# Mutating a minibinder against a MarR family protein

The target is a MarR family protein from Thalassoglobus.

Target sequence: MKSEYSEFVDTLTALNRTSRQFISEQYSEWNAVSESAAVLLKLLANEGTEQWTQTKLAQEMCVSESSLCTLIERLRGEQLLHRERDAIDRRKTRLTLTPQGHLAAEQISLTDRKIEATLQKHLSNEAKISLVDACQSLLDACKKSQLDGDLTRRAA

Starting binder: GKGEKLARIKELRKLLKKLGKQLRKAERKFNRLANQWNAVYAAGPTPANIAETARLLKLALATAKRIRSVVYAIIDSETEIDFLRQ

Every structure here, and every verdict on whether a mutation strengthens, weakens or preserves binding, is computed rather than measured.

## Step 1: W37I

For the W37I variant, predicted binding deteriorates. W37, on binder helix 1, rests against target H82, T98 and P99, whereas the variant cannot be placed reliably on the target. Isoleucine probably cannot cover the surface that a flat ring does.

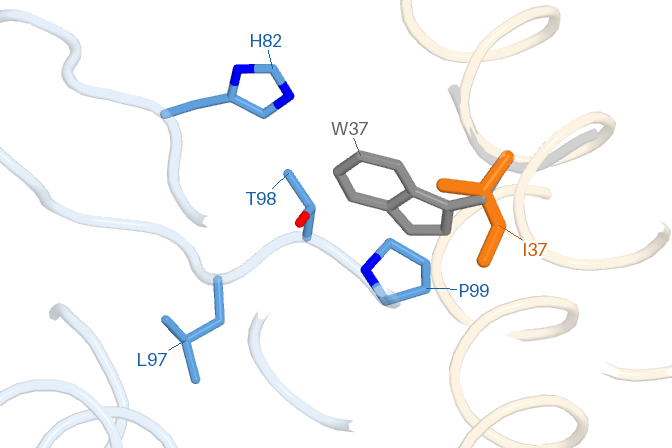
W37I overlaid on the earlier pose, with the old side chain gray, the new one orange, and target H82, L97, T98 and P99 blue. Dashes in these pictures mark polar contacts in a single prediction; some don't hold up in repeat predictions, and the text doesn't count them.

## Step 2: Y41V/R68D

In this binder, Y41V/R68D is predicted to reduce binding. Binder Y41 touches target H82 and hydrogen-bonds to E84, while R68, on helix 2, forms a salt bridge with target E106 and meets L110. No dependable complex emerges afterward. Valine lacks the hydroxyl and aspartate may repel E106, so either could be responsible.

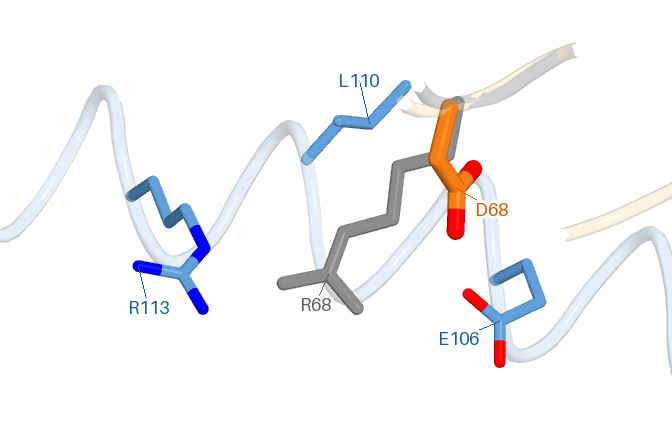
R68D overlaid on the earlier pose, near target E106, L110 and R113.

## Step 3: F30Y/R68W

If F30Y/R68W is applied, binding is expected to go down. F30, on binder helix 1, lies against the nonpolar target residues P99 and L103. The variant adds a hydroxyl there and removes the charge that pairs with target E106. Its placement is uncertain, and the two effects cannot be separated.

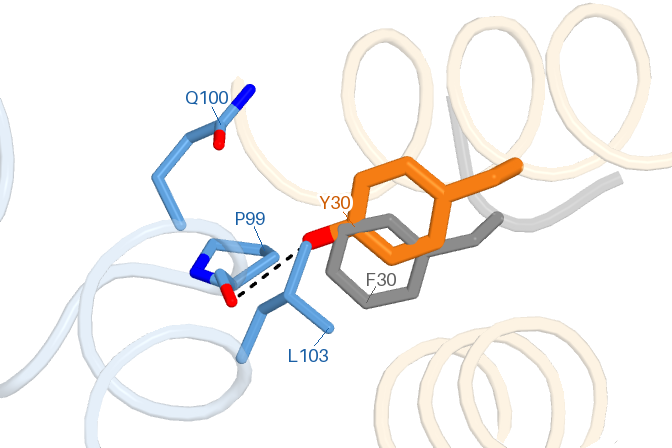
F30Y beside target P99, Q100 and L103.

## Step 4: F30D/Y72W

Introduced into the working design, still the starting sequence, F30D/Y72W produces a predicted loss in binding. No convincing bound arrangement remains. Aspartate may be costly to bury against target P99 and L103, and tryptophan may fit poorly where Y72, on binder helix 2, meets target L110 and R113.

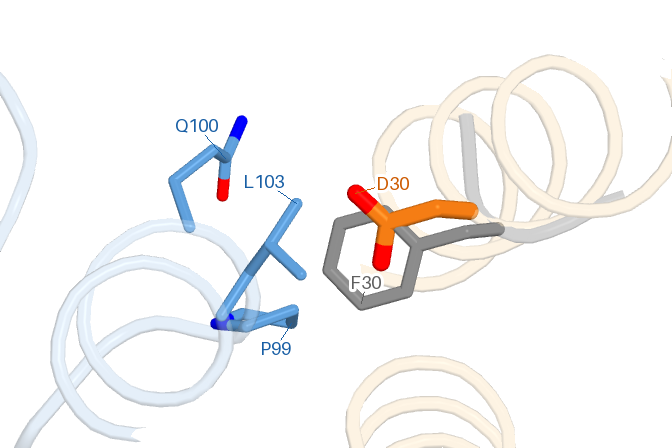
F30D overlaid on the earlier pose, near target P99, Q100 and L103.

## Step 5: K21R/W37Y

For the K21R/W37Y variant, predicted binding improves greatly. Binder position 21, on helix 1, makes no lasting target contact as either residue. Y37 keeps a ring against target H82 and P99 and adds a hydrogen bond to H82. Binder A60, A64 and K65 also gain contacts with target P99, L103 and E106, respectively.

The smaller ring may let helix 2 settle closer, although neither mutation is tested alone. Both enter the working design.

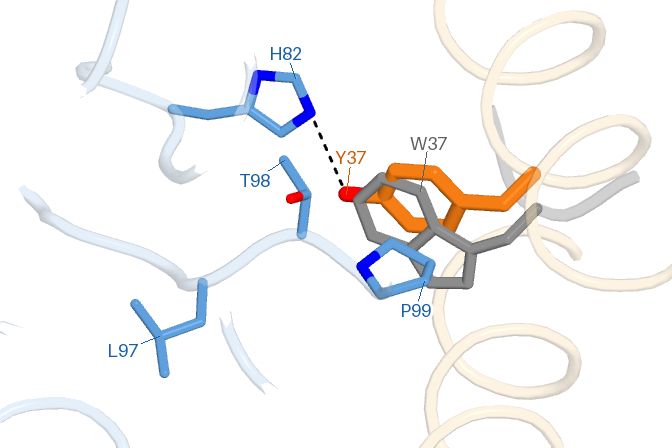
W37Y among target H82, L97, T98 and P99.

## Step 6: F30Y/L61R

In this binder, F30Y/L61R reduces computed binding. Y30 keeps the ring's contacts and hydrogen-bonds to the target backbone at P99 and Q100. R61, on binder helix 2, touches target H102 as leucine does, and adds a salt bridge to target E47 and a hydrogen bond to the A45 backbone. Polar groups must shed water to pair up, and these bonds may not repay that cost.

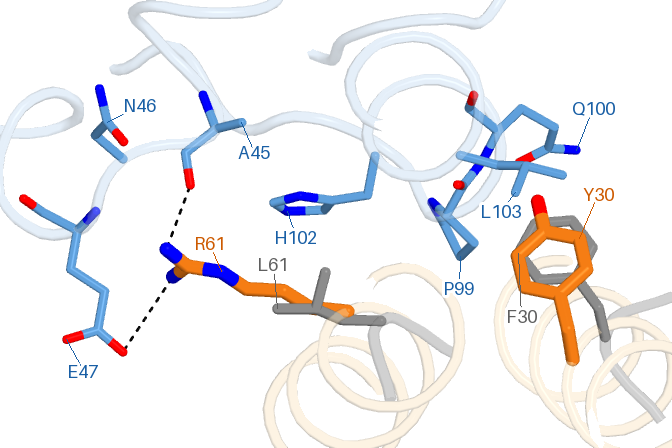
F30Y/L61R with target A45, E47, P99, Q100, H102 and L103.

## Step 7: K65R

With K65R applied, binding is expected to fall. On binder helix 2, K65 leans against target E106, whereas arginine forms a salt bridge with it. Binder Y72 also gains a hydrogen bond to target S109. These apparently favorable contacts do not explain the loss.

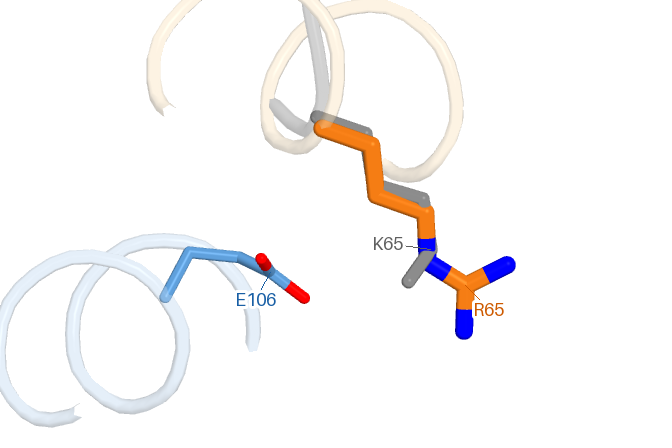
K65R next to target E106.

## Step 8: L61V

Introduced into the working design, L61V produces a predicted gain in binding and is carried forward. Both side chains touch target H102, so the contacts offer no clear cause. Valine branches closer to the backbone, a shape that may fit the histidine better.

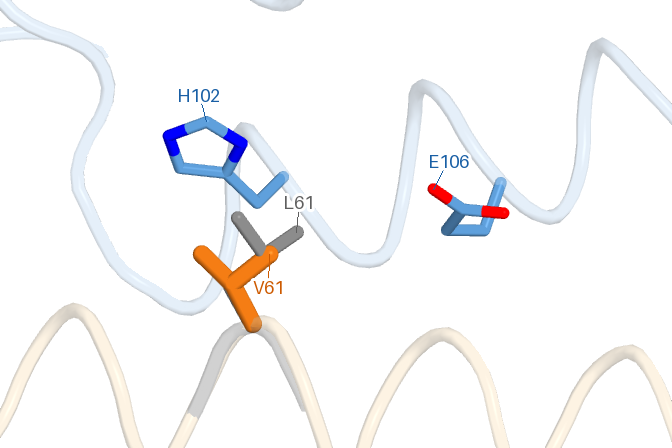
L61V beside target H102 and E106.

## Step 9: Y37L/Y72F

For the Y37L/Y72F variant, modelled binding deteriorates sharply. Binder L37 keeps only target P99, losing T98 and H82 along with the hydrogen bond. Binder Y72 bonds to target S109 and covers L110 and R113, but F72 merely grazes R113.

The binder also shifts: its F30 leaves target P99 and gains Q107, while its Y41 moves from target H82 to P99. One or both of the replaced tyrosines probably help hold it in register.

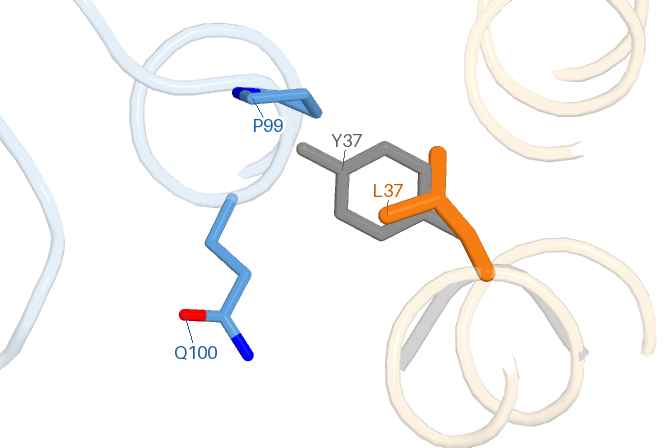
Y37L near target P99 and Q100, with the old binder overlaid on the new pose.

## Step 10: A51K/D82E

In this binder, A51K/D82E leaves predicted binding about the same and is not kept. Neither helix 2 position holds a target contact before or after, which probably explains the tolerance. Binder K65 and I67 lose touch with target E106 and L103 at no evident cost.

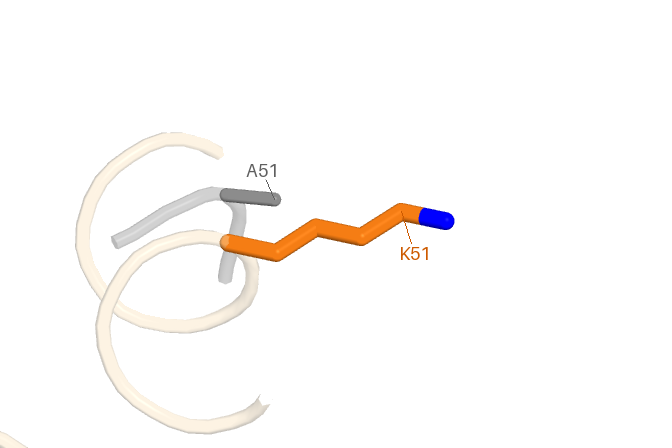
A51K, with no target residue close enough to draw.

## Step 11: Y41Q/A64V

If Y41Q/A64V is applied, binding is expected to drop. Binder Q41 still meets target H82 but lacks tyrosine's hydrogen bond to E84. Binder V64 reaches target H102 and E106 as well as alanine's partner, L103, yet binder A34, L57 and K65 lose contacts. Valine may wedge the surfaces apart, the lost bond may matter, or both.

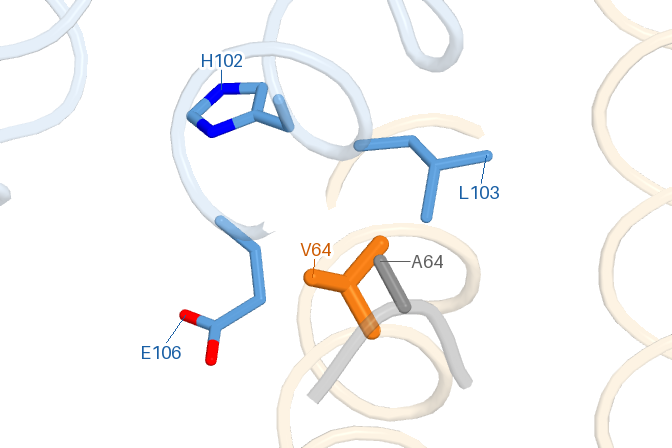
A64V among target H102, L103 and E106.

## Step 12: F30Y

Introduced alone into the working design, F30Y produces a large predicted loss in binding. The ring stays against target P99 and L103, and the hydroxyl again bonds to the backbone of P99 and Q100. However, binder I67 leaves target L103, and binder K65 loses the salt bridge it now makes to target E106. Accommodating the hydroxyl seems to disturb the fit of helix 2.

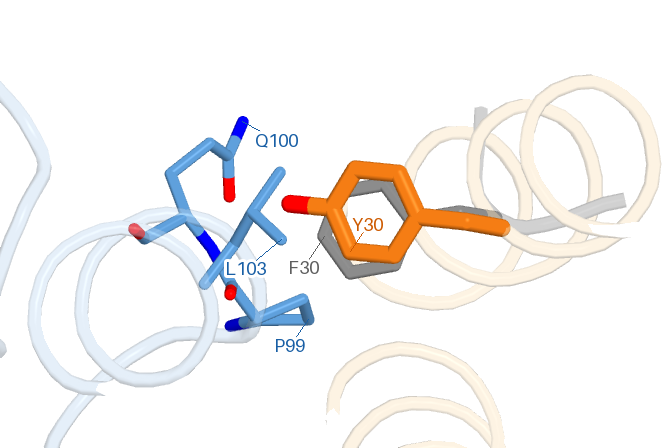
F30Y with target P99, Q100 and L103.

## Step 13: Y37A/R68Q

For the Y37A/R68Q variant, computed binding deteriorates severely, and no trustworthy complex is found. Alanine removes the ring lying on target H82, T98 and P99, plus the hydrogen bond to H82. Neutral glutamine cannot replace arginine's salt bridge to target E106. Both helices probably lose an anchor, in unknown proportion.

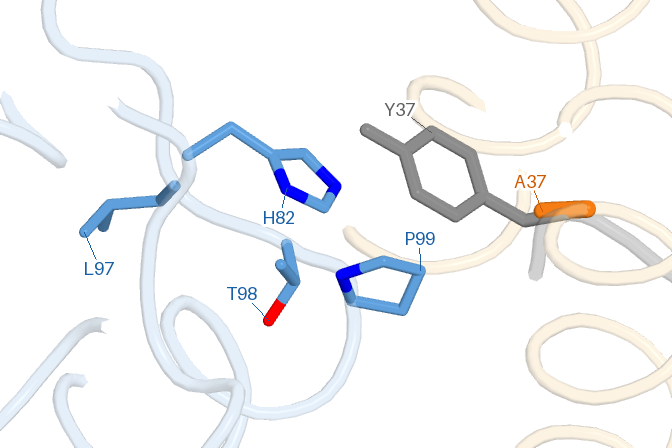
Y37A overlaid on the earlier pose, near target H82, L97, T98 and P99.

## Step 14: F30V/N38L

In this binder, F30V/N38L is predicted to reduce binding greatly. V30 retains target L103 but no longer reaches P99, and binder K65 and I67 lose their contacts with target E106 and L103. On binder helix 1, N38 only brushes target Q100, and L38 is similarly marginal at Q79 and Q100. The missing ring is a plausible cause, though it is not isolated.

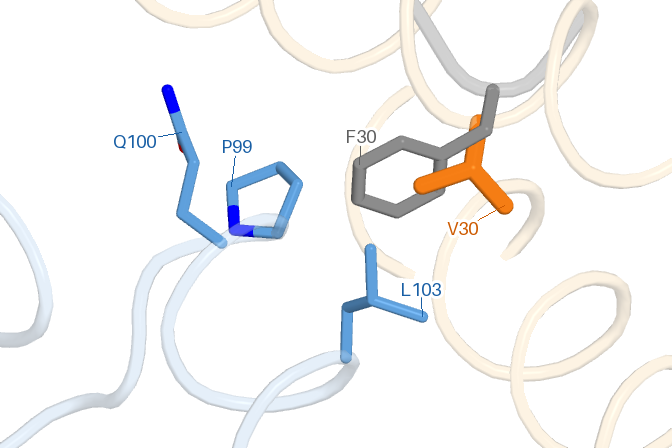
F30V beside target P99, Q100 and L103.

## Step 15: K65L/V71G

If K65L/V71G is applied, binding is expected to go up, and both mutations join the working design. Binder L65 stays against target E106 without lysine's salt bridge. Farther along helix 2, G71 gives up most of valine's contact with target L110, while binder I75 newly meets target L110, R113 and K114. Binder A34, L57 and R68 shed some packing.

Removing valine may let the end of the helix approach the target, and leucine may suit the nonpolar stem of E106. Their separate contributions are unknown.

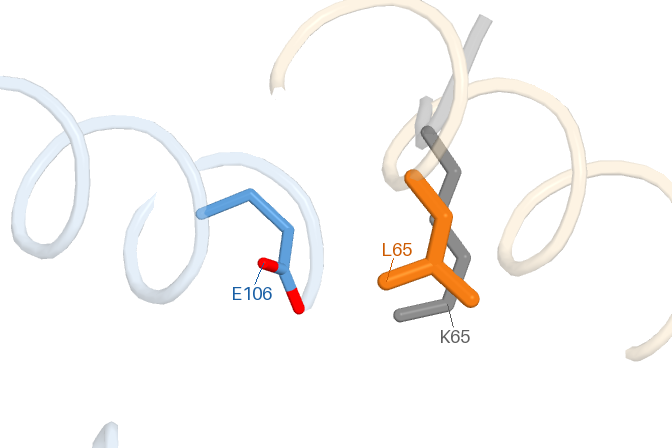
K65L next to target E106.

## Step 16: V61I

Introduced into the working design, V61I produces no net change in predicted binding, so valine stays. Both residues contact target H102 and branch at the beta carbon, which suggests that shape matters more than size in valine's advantage over leucine.

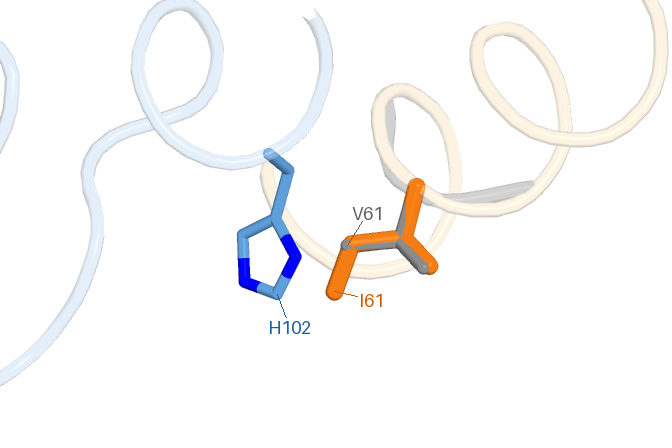
V61I beside target H102.

## The final design: K21R/W37Y/L61V/K65L/V71G

The best design comes from step 15 and is predicted to bind far better than the start, with a confidently modelled interface.

Final binder: GKGEKLARIKELRKLLKKLGRQLRKAERKFNRLANQYNAVYAAGPTPANIAETARLLKLAVATALRIRSVGYAIIDSETEIDFLRQ

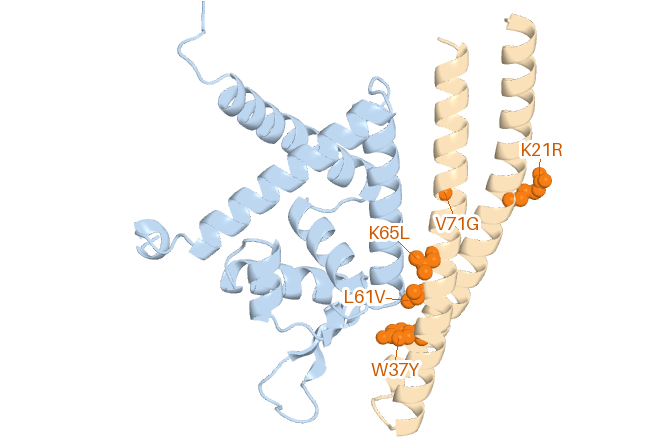
The final complex, with the target pale blue, the binder pale orange, and side chains that differ from the start as orange spheres.

## What this target wants from a binder

On binder helix 1, the predictions favor aromatic rings: phenylalanine at 30 against target P99 and L103, tyrosine at 37 covering P99 and hydrogen-bonding to H82, and probably tyrosine at 41 beside H82.

On helix 2, they favor valine or isoleucine at 61 against target H102, within a nonpolar face where binder L57, A60, A64 and I67 cover target P99 and L103. The best model pairs binder R68 with target E106 and binder D76 with target R113, and sets binder Y72 and I75 on target L110 and R113. Binder L65 and G71 are supported only as a pair.

The predictions argue against tyrosine at 30, isoleucine at 37 and arginine at 65. Combined mutations also caution against losing the ring at 30, 37 or 41, replacing R68 or Y72, or enlarging A64. On this surface, they tend to favor close fit over additional hydrogen bonds and salt bridges.